# Shaping an antibody Fv against an FeS cluster biogenesis domain

A single phenylalanine, set on a strand among aliphatic neighbours, is the only aromatic residue at the site studied here. It belongs to an FeS cluster biogenesis domain-containing protein from Actinomycetota, and the binder is an antibody Fv. All structures are computed, and every effect comes from comparing predicted interfaces, with nothing measured.

Target sequence: MLTLTPSAVEAVDALLHSPAVPDDAGLRIATAGESQLSVEIVPEPAPGDQVIEDGGARVFVDPEAAPMLDDVQLEARAQGDQIAFGLRPRFGGNGSGG

Starting design: VH: QVQLQQSGAELARPGASVKLSCKATGYTFTDYTIQWVKQRPGQGMEWIGAIMPYVGWTRYTQKFKGKATLTADKSSSTAFMQLRSLASEDSAVYYCARTPVGKGTPAFDYWGQGTTLTVSS VL: QAVVTQESALTTSPGETVTLTCRSSTGEDQIGVNYNWVQEKPDHLFTGLIGGTTNRIPGVPARFSGSLIGDKAALTITGAQTEDEAIYFCALNLLLPNVFGGGTKLTVL

Modelled complex:
Amino acid sequence: MLTLTPSAVEAVDALLHSPAVPDDAGLRIATAGESQLSVEIVPEPAPGDQVIEDGGARVFVDPEAAPMLDDVQLEARAQGDQIAFGLRPRFGGNGSGG
Amino acid sequence: QVQLQQSGAELARPGASVKLSCKATGYTFTDYTIQWVKQRPGQGMEWIGAIMPYVGWTRYTQKFKGKATLTADKSSSTAFMQLRSLASEDSAVYYCARTPVGKGTPAFDYWGQGTTLTVSS
Amino acid sequence: QAVVTQESALTTSPGETVTLTCRSSTGEDQIGVNYNWVQEKPDHLFTGLIGGTTNRIPGVPARFSGSLIGDKAALTITGAQTEDEAIYFCALNLLLPNVFGGGTKLTVL
């Protein structure tokens, strides 16, 4: 199951608390072509999405994308006024329990 | 048939404001985000920003914060872009295009025909 | 901001297979890096061809295909036709911002 690093929690929280973003909104991760993932803020989860909440962050994972995300963490990096999302391997033991 | 019909050419003076429109027909307006793009000869294509009409959420590239304001009217299925404090560098062709919301494979599938803005002193 | 780099121009002939490429400055571990291909024909006629790096948009001729080859996105035209002479833009569909390449002028002689 995908988990979020502190940088990802902070970045997603900031995006979801932009003006006009509804309370049920989340960062949706879905398949986009072969072996690719898309990332988008959506107003609500799609049917069957996995919902991951951590602090003020909410992430939705499309069922087709979920197997690709079992052993990874979502991280975020600021590059100027941009936010770049990436995946990193989860470390053994410690990452599973928080 | 999906169509994005943009408003006609605009001639403006420096310091003025203009409001461009993009009327959507042939699809459910609130299922798509409207993207706005600027094209100047020899300058390529610049993404200005986007609006999600379902909720009114807007995003802008930093260059266009304070310059452009995006709005949408769900009842008329029309998106708008207001450009303020016009200068000669704002002379360009402005396009609207759509991308689906929450589909996972966003694509700029349909484009408006463009609106030419000329700013002359 | 991410930078998108394309060939400035390519020349092909009717019936040939031609591949246009697009490279971005995004990292290898970055997600949400999805390539779009958009065709500009004379009279400012823009048509989407490919979204999600590989997905041909409905109504686009089957000779157009998108792929990821190494660290580059590619638009391949299998059996180019004279009407394929156009400018082809690659765009990154990122969360913020979307970024366009400089466009590739394709000449079909």

Binder residues are marked heavy or light and numbered sequentially along each chain; unmarked residues are the target's. At the start, light CDR-L1 pairs its backbone with the target's strands and places light I31 against L37, V39, F85 and L87. Heavy CDR-H2 lies against V21, P22, I41 and P43. Each round alters the best design so far, called the reference.

## 1. Heavy V55S + light N34L

Heavy V55 in CDR-H2 rests on P22, and light N34 in CDR-L1 lies against S38. Introduced together, the changes are a predicted improvement for binding and enter the reference.

Heavy S55 keeps P22 and hydrogen-bonds to the backbone of A20, while light L34 spreads across A32, Q36 and S38. Further contacts form with P22 and Q36, although heavy G102 loses its bond to R28. A small hydroxyl plausibly suits the target loop's backbone, and leucine covers more strand surface, but their contributions cannot be separated.

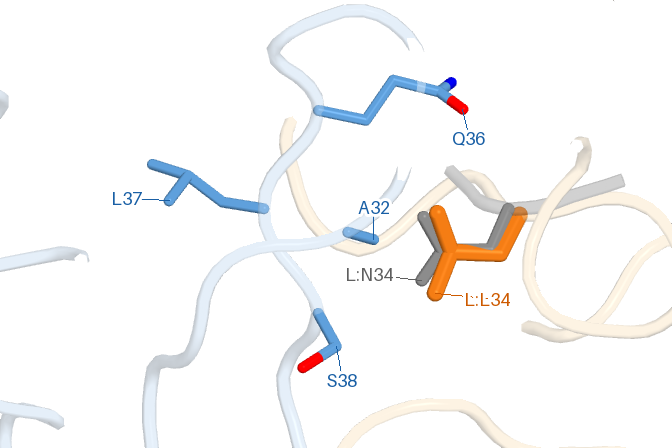
Light N34L beside target A32, Q36, L37 and S38, with the old side chain gray, the new one orange and target residues blue. The close-ups each come from a single predicted structure, whose polar contacts are dashed; the discussion ignores those that don't recur across predictions.

## 2. Light T54I + light L96S

Light T54 in CDR-L2 sits against E34, and light L96 in CDR-L3 grazes D81 and Q82. The variant is predicted to be about as good a binder as the reference, which stands.

Light I54 adds contact with G33, and light S96 still brushes Q82. Both positions seem peripheral enough to tolerate a switch in polarity.

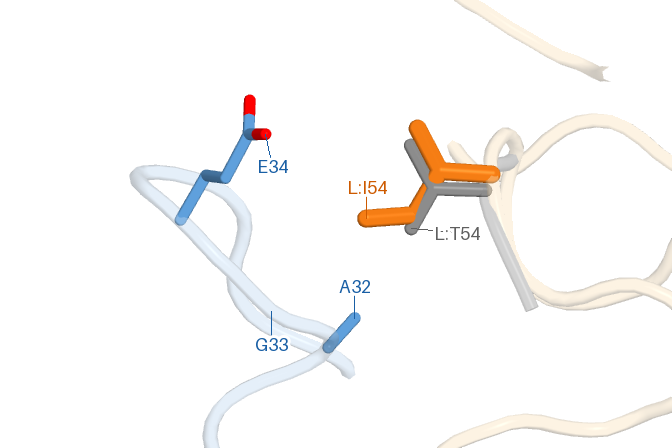
Light T54I near target A32, G33 and E34.

## 3. Light Q30V + light L95V

Light Q30 lies on A84, and light L95 meets E40 and F85. The changes are expected to leave the binder just as able to bind, and are not retained.

Light V30 still covers A84, while light V95 keeps F85 and exchanges E40 for V39. Preserving the hydrophobic contacts may be sufficient here.

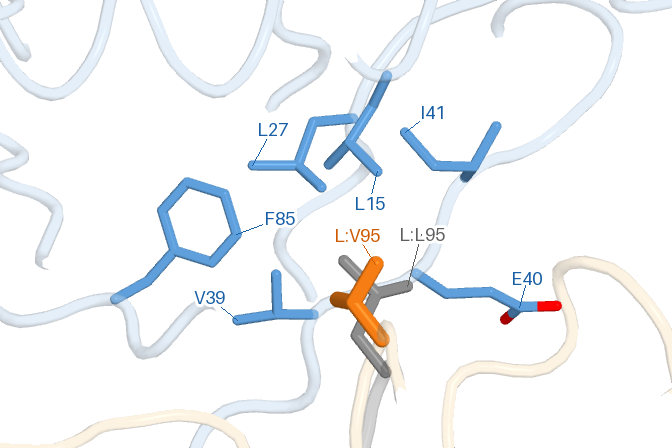
Light L95V among target L15, L27, V39, E40, I41 and F85.

## 4. Light Q30I + light L34Y

Light Q30 contacts A84, and light L34 covers A32, Q36 and S38. Modelling suggests a large loss of affinity, so the reference is unchanged.

No reliable bound arrangement emerges. Since the similar valine is tolerated at light 30, suspicion falls on the tyrosine, which may be too bulky for the space against the strand. That remains an inference.

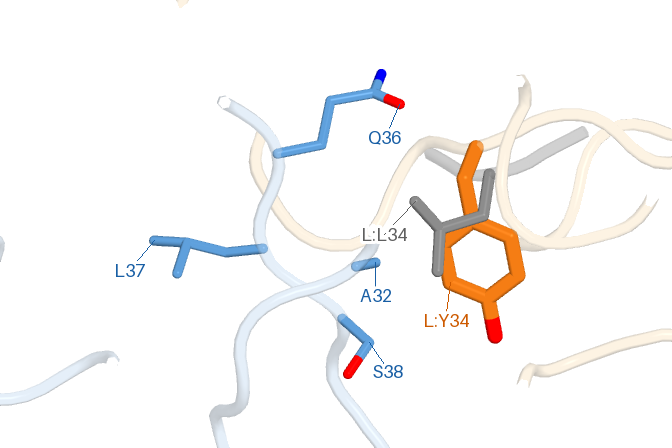
Light L34Y with target A32, Q36, L37 and S38.

## 5. Heavy G56Y + heavy P100N

Heavy G56 only skims A20, as heavy P100 does E40. The pair is a predicted setback for binding and is dropped.

Heavy Y56 gains nothing on A20, and heavy N100 has no persistent contact. Meanwhile, heavy Y54 loses P22, and heavy S55 and heavy W57 both lose A20. The glycine may permit a CDR-H2 shape that positions these neighbours, though removing the proline could also matter.

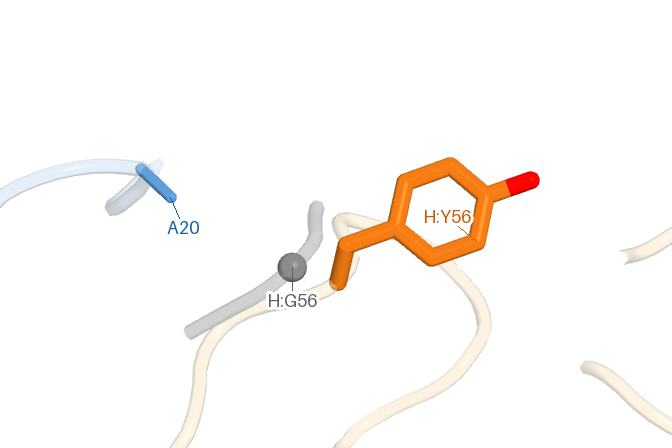
Heavy G56Y near target A20.

## 6. Heavy W57F + light L34I

Heavy W57 spans A20, V21 and I41, while light L34 lies over A32, Q36 and S38. The variant is a worse predicted binder than the reference and is set aside.

Heavy F57 holds V21 and I41 but no longer reaches A20. Light I34 keeps the same partners, and light G52 gains a backbone bond with G33. The smaller ring is the more visible deficit, although isoleucine's branching may also fit less well.

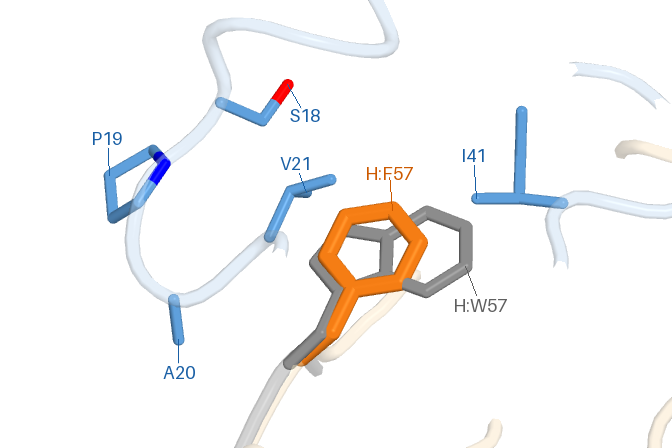
Heavy W57F beside target S18, P19, A20, V21 and I41.

## 7. Heavy P106R + light N98S

Neither heavy P106 in CDR-H3 nor light N98 in CDR-L3 touches the target consistently. The changes are expected to leave the binder better able to bind, and both are carried forward.

Heavy R106 lies along E40 and forms a salt bridge with it, whereas light S98 remains out of contact. A long cationic side chain complements this glutamate, making the arginine the likelier contributor, though it is not tested alone.

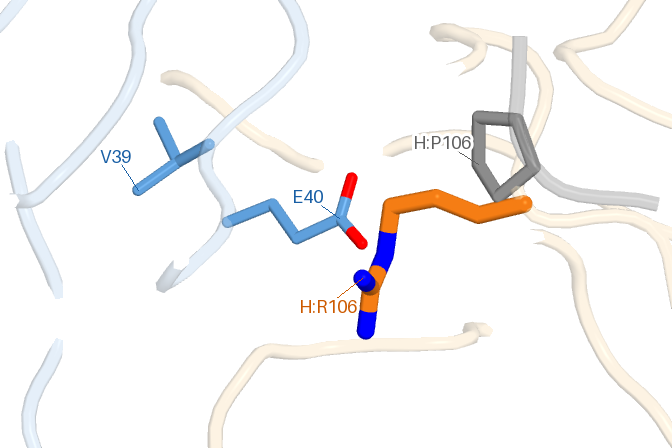
Heavy P106R with target V39 and E40.

## 8. Heavy W57L + light T53I

Heavy W57 covers A20, V21 and I41, and light T53 both rests on Q36 and hydrogen-bonds to it. Modelling suggests that the binder loses much of its affinity, and the reference stands.

The variant has no dependable pose. Leucine lacks the indole's broad face and isoleucine lacks threonine's hydroxyl, so two separate parts of the interface may weaken at once.

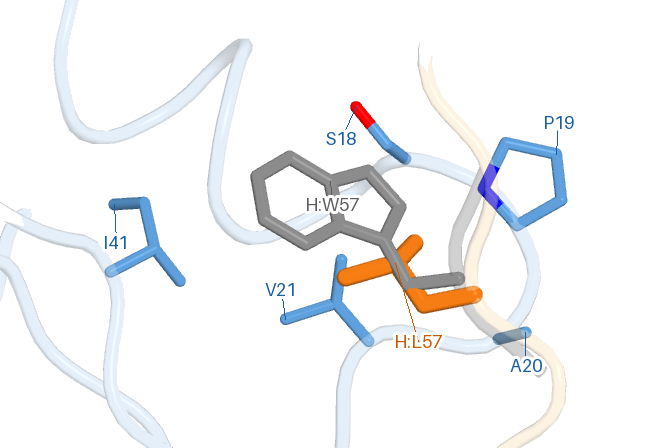
Heavy W57L laid onto the reference pose, with target S18, P19, A20, V21 and I41.

## 9. Heavy V101I + light P97Q

Heavy V101 contacts P43, and light P97 sits against Q82. Together the changes improve predicted binding and join the reference.

Heavy I101 merely grazes E40, V42 and P43, and light Q97 stays on Q82, so direct contacts explain little. Elsewhere, heavy G102 regains its bond to R28, light L94 reaches Q82 and light L95 reaches L27. Light D29 escapes the like charge of E75 but loses its backbone bond with L87, and heavy Q62 releases D81. The benefit may come from the loops resettling.

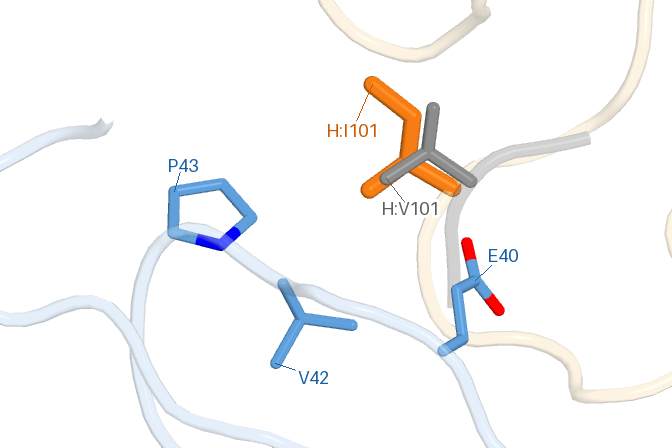
Heavy V101I near target E40, V42 and P43.

## 10. Heavy K103N + light V33Q

Heavy K103 brushes E40, and light V33 bonds to Q36 through its backbone. The variant is predicted to bind about as well as the reference and is not adopted.

Heavy N103 remains marginal, light Q33 only skims Q36, and heavy M52 loses P43. The lysine's charge apparently adds little from this position.

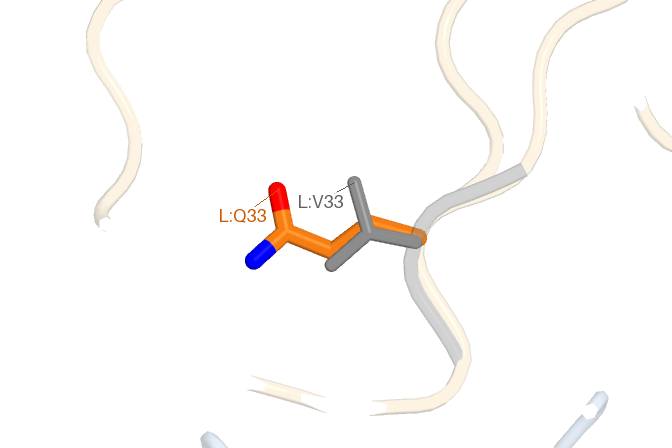
Light V33Q, with no target residue close enough to be drawn.

## 11. Heavy S55M + heavy W57I

Heavy S55 bonds to the A20 backbone and touches P22, while heavy W57 lies across A20, V21 and I41. The changes are expected to leave the binder far less able to bind, and are discarded.

Heavy M55 reaches P22, V42 and P43 but gives up the hydrogen bond, and heavy I57 retains only V21. Heavy M52 loses P43, heavy Y54 loses P22, and light L96 shifts from L15 to Q82. Added hydrophobic bulk at heavy 55 seems no substitute for the serine and tryptophan together.

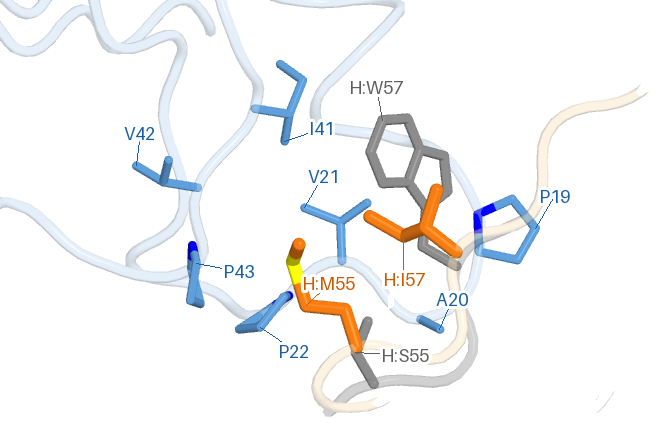
Heavy S55M + heavy W57I against target P19, A20, V21, P22, I41, V42 and P43.

## 12. Light L95F + light Q97H

Light L95 contacts L27, V39, E40 and F85, and light Q97 lies on Q82. In the model the binder retains its affinity, and the reference is kept.

Light F95 extends to L15, I41 and I83, and light H97 hydrogen-bonds to Q82, while light V33 loses its bond to Q36. The hydrophobic patch appears to have room for a ring, with no evident net benefit.

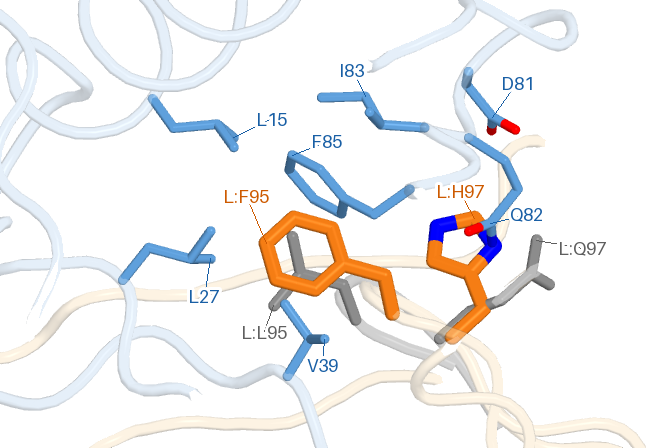
Light L95F + light Q97H among target L15, L27, V39, D81, Q82, I83 and F85.

## 13. Heavy Y54D + light L95F

Heavy Y54 rests on P22 and P43, and light L95 occupies the patch beside F85. The pair is neutral for predicted binding and is not carried forward.

Heavy D54 falls out of steady contact, while light F95 again reaches more widely. Light V33 loses its Q36 bond, and light L96 replaces light L94 against Q82. The tyrosine looks dispensable, unless the phenylalanine masks its loss.

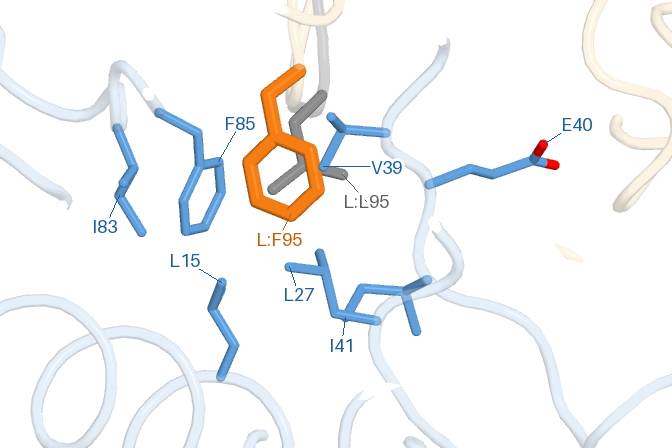
Light L95F with target L15, L27, V39, E40, I41, I83 and F85.

## 14. Heavy I101F + light Q30F

Heavy I101 skims E40, V42 and P43, and light Q30 contacts A84. The variant is predicted to bind less well than the reference, which remains in place.

Heavy F101 presses on E40 and P43, light F30 adds F85, heavy K65 forms a salt bridge with D81, and light L96 meets Q82. Only heavy M52 loses a contact, with P43. These contacts do not explain the decline, though either ring may crowd its loop.

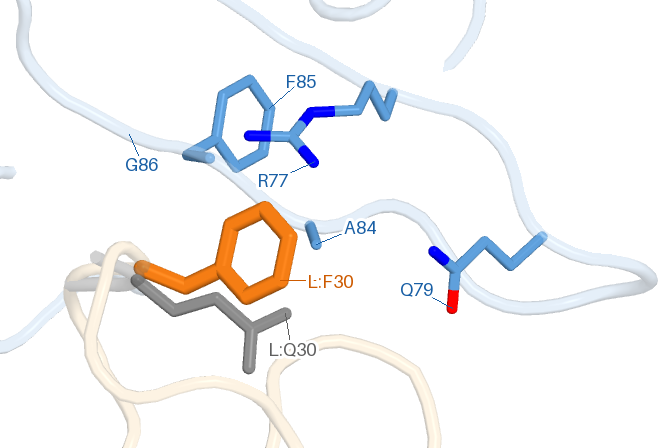
Light Q30F beside target R77, Q79, A84, F85 and G86.

## 15. Heavy S55W + heavy I101R

Heavy S55 engages the A20 backbone and P22, while heavy I101 lies loosely near E40, V42 and P43. The changes are expected to weaken binding and are not kept.

Heavy W55 covers P22, V42 and P43 without the hydrogen bond. As with methionine, heavy M52 and heavy Y54 lose proline contacts, suggesting that bulk here displaces its neighbours. Heavy R101 forms no salt bridge with E40, and light D29 again approaches the like-charged E75.

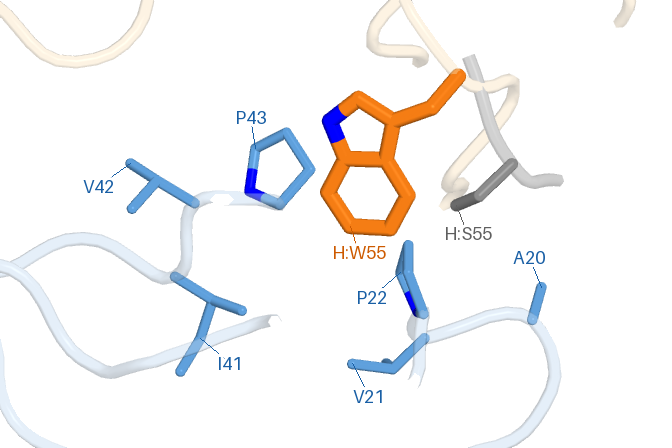
Heavy S55W against target A20, V21, P22, I41, V42 and P43.

## 16. Light D29R + light L95F

Light D29 grazes F85, G86 and L87, and light L95 meets L27, V39, E40 and F85. Modelling suggests that affinity is essentially unchanged, so the reference stands.

Light R29 forms a backbone bond with L87, which makes no direct use of its charge. Light F95 once more adds L15, I41 and I83. With each partner tried, this wider contact brings no clear predicted gain.

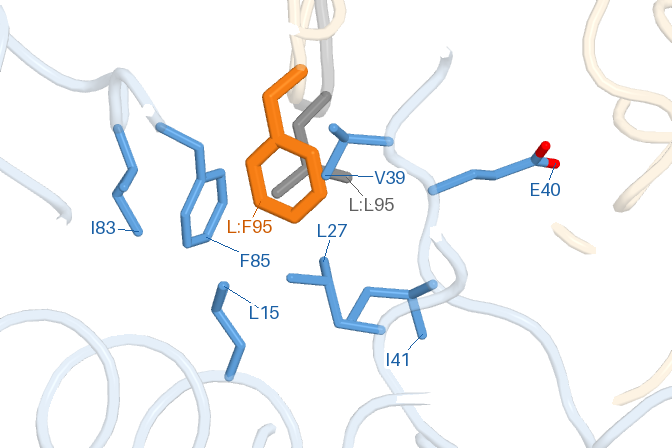
Light L95F surrounded by target L15, L27, V39, E40, I41, I83 and F85.

## 17. Heavy Y54L + heavy G104S

Heavy Y54 contacts P22 and P43, and heavy G104 brushes S38 and E40. The pair is neutral for predicted binding and is not retained.

Heavy L54 keeps P43 while heavy M52 moves from P43 to P22. Heavy S104 bonds to the T31 backbone and touches A32, but heavy G102 loses R28. Light D29 gains a salt bridge with R77 while nearing E75. These exchanges plausibly cancel.

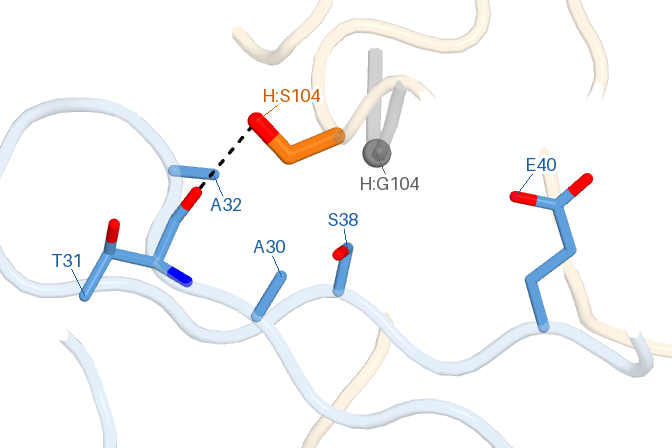
Heavy G104S near target A30, T31, A32, S38 and E40.

## The resulting design

The best design is the reference from round 9, combining heavy V55S + V101I + P106R with light N34L + P97Q + N98S. It is predicted to bind far better than the start, with a confidently modelled interface.

Final design: VH: QVQLQQSGAELARPGASVKLSCKATGYTFTDYTIQWVKQRPGQGMEWIGAIMPYSGWTRYTQKFKGKATLTADKSSSTAFMQLRSLASEDSAVYYCARTPIGKGTRAFDYWGQGTTLTVSS VL: QAVVTQESALTTSPGETVTLTCRSSTGEDQIGVLYNWVQEKPDHLFTGLIGGTTNRIPGVPARFSGSLIGDKAALTITGAQTEDEAIYFCALNLLLQSVFGGGTKLTVL

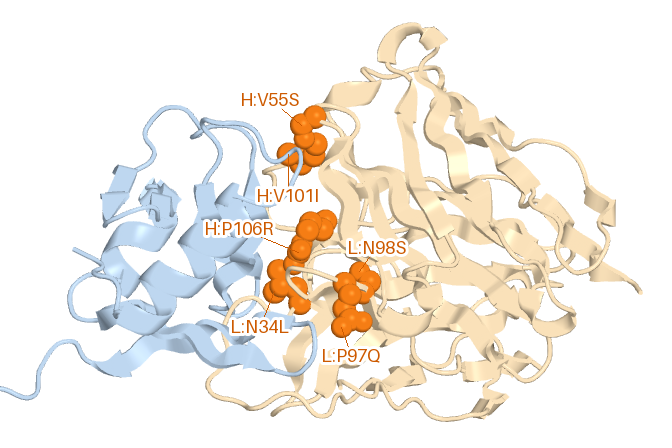
The final complex, with the target pale blue, the binder pale orange and side chains that differ from the start as orange spheres.

## What this target wants from a binder

Along the strands, the predictions favor backbone pairing by light I31 and light G32, with the isoleucine against L37, V39, F85 and L87, although neither position is varied here. Beside them, the favored design has leucine at light 34 and a hydrogen-bonding threonine at light 53 facing Q36. Light 95 accepts valine, leucine or phenylalanine against F85.

At the A20–P22 loop, the predictions favor a small hydroxyl at heavy 55, glycine at heavy 56 and tryptophan at heavy 57. Near E40 they favor arginine at heavy 106, which in the final model lies along the glutamate and bonds to the V39 backbone, and a modest aliphatic residue at heavy 101.

Because the changes come in pairs, the cautions are provisional. The predictions argue against shrinking heavy 57, enlarging heavy 55 or 56, placing phenylalanine or arginine at heavy 101, and putting aromatic rings at light 30 or 34. Extra contact alone does not reliably improve predicted binding, particularly when it costs neighbouring residues their hold.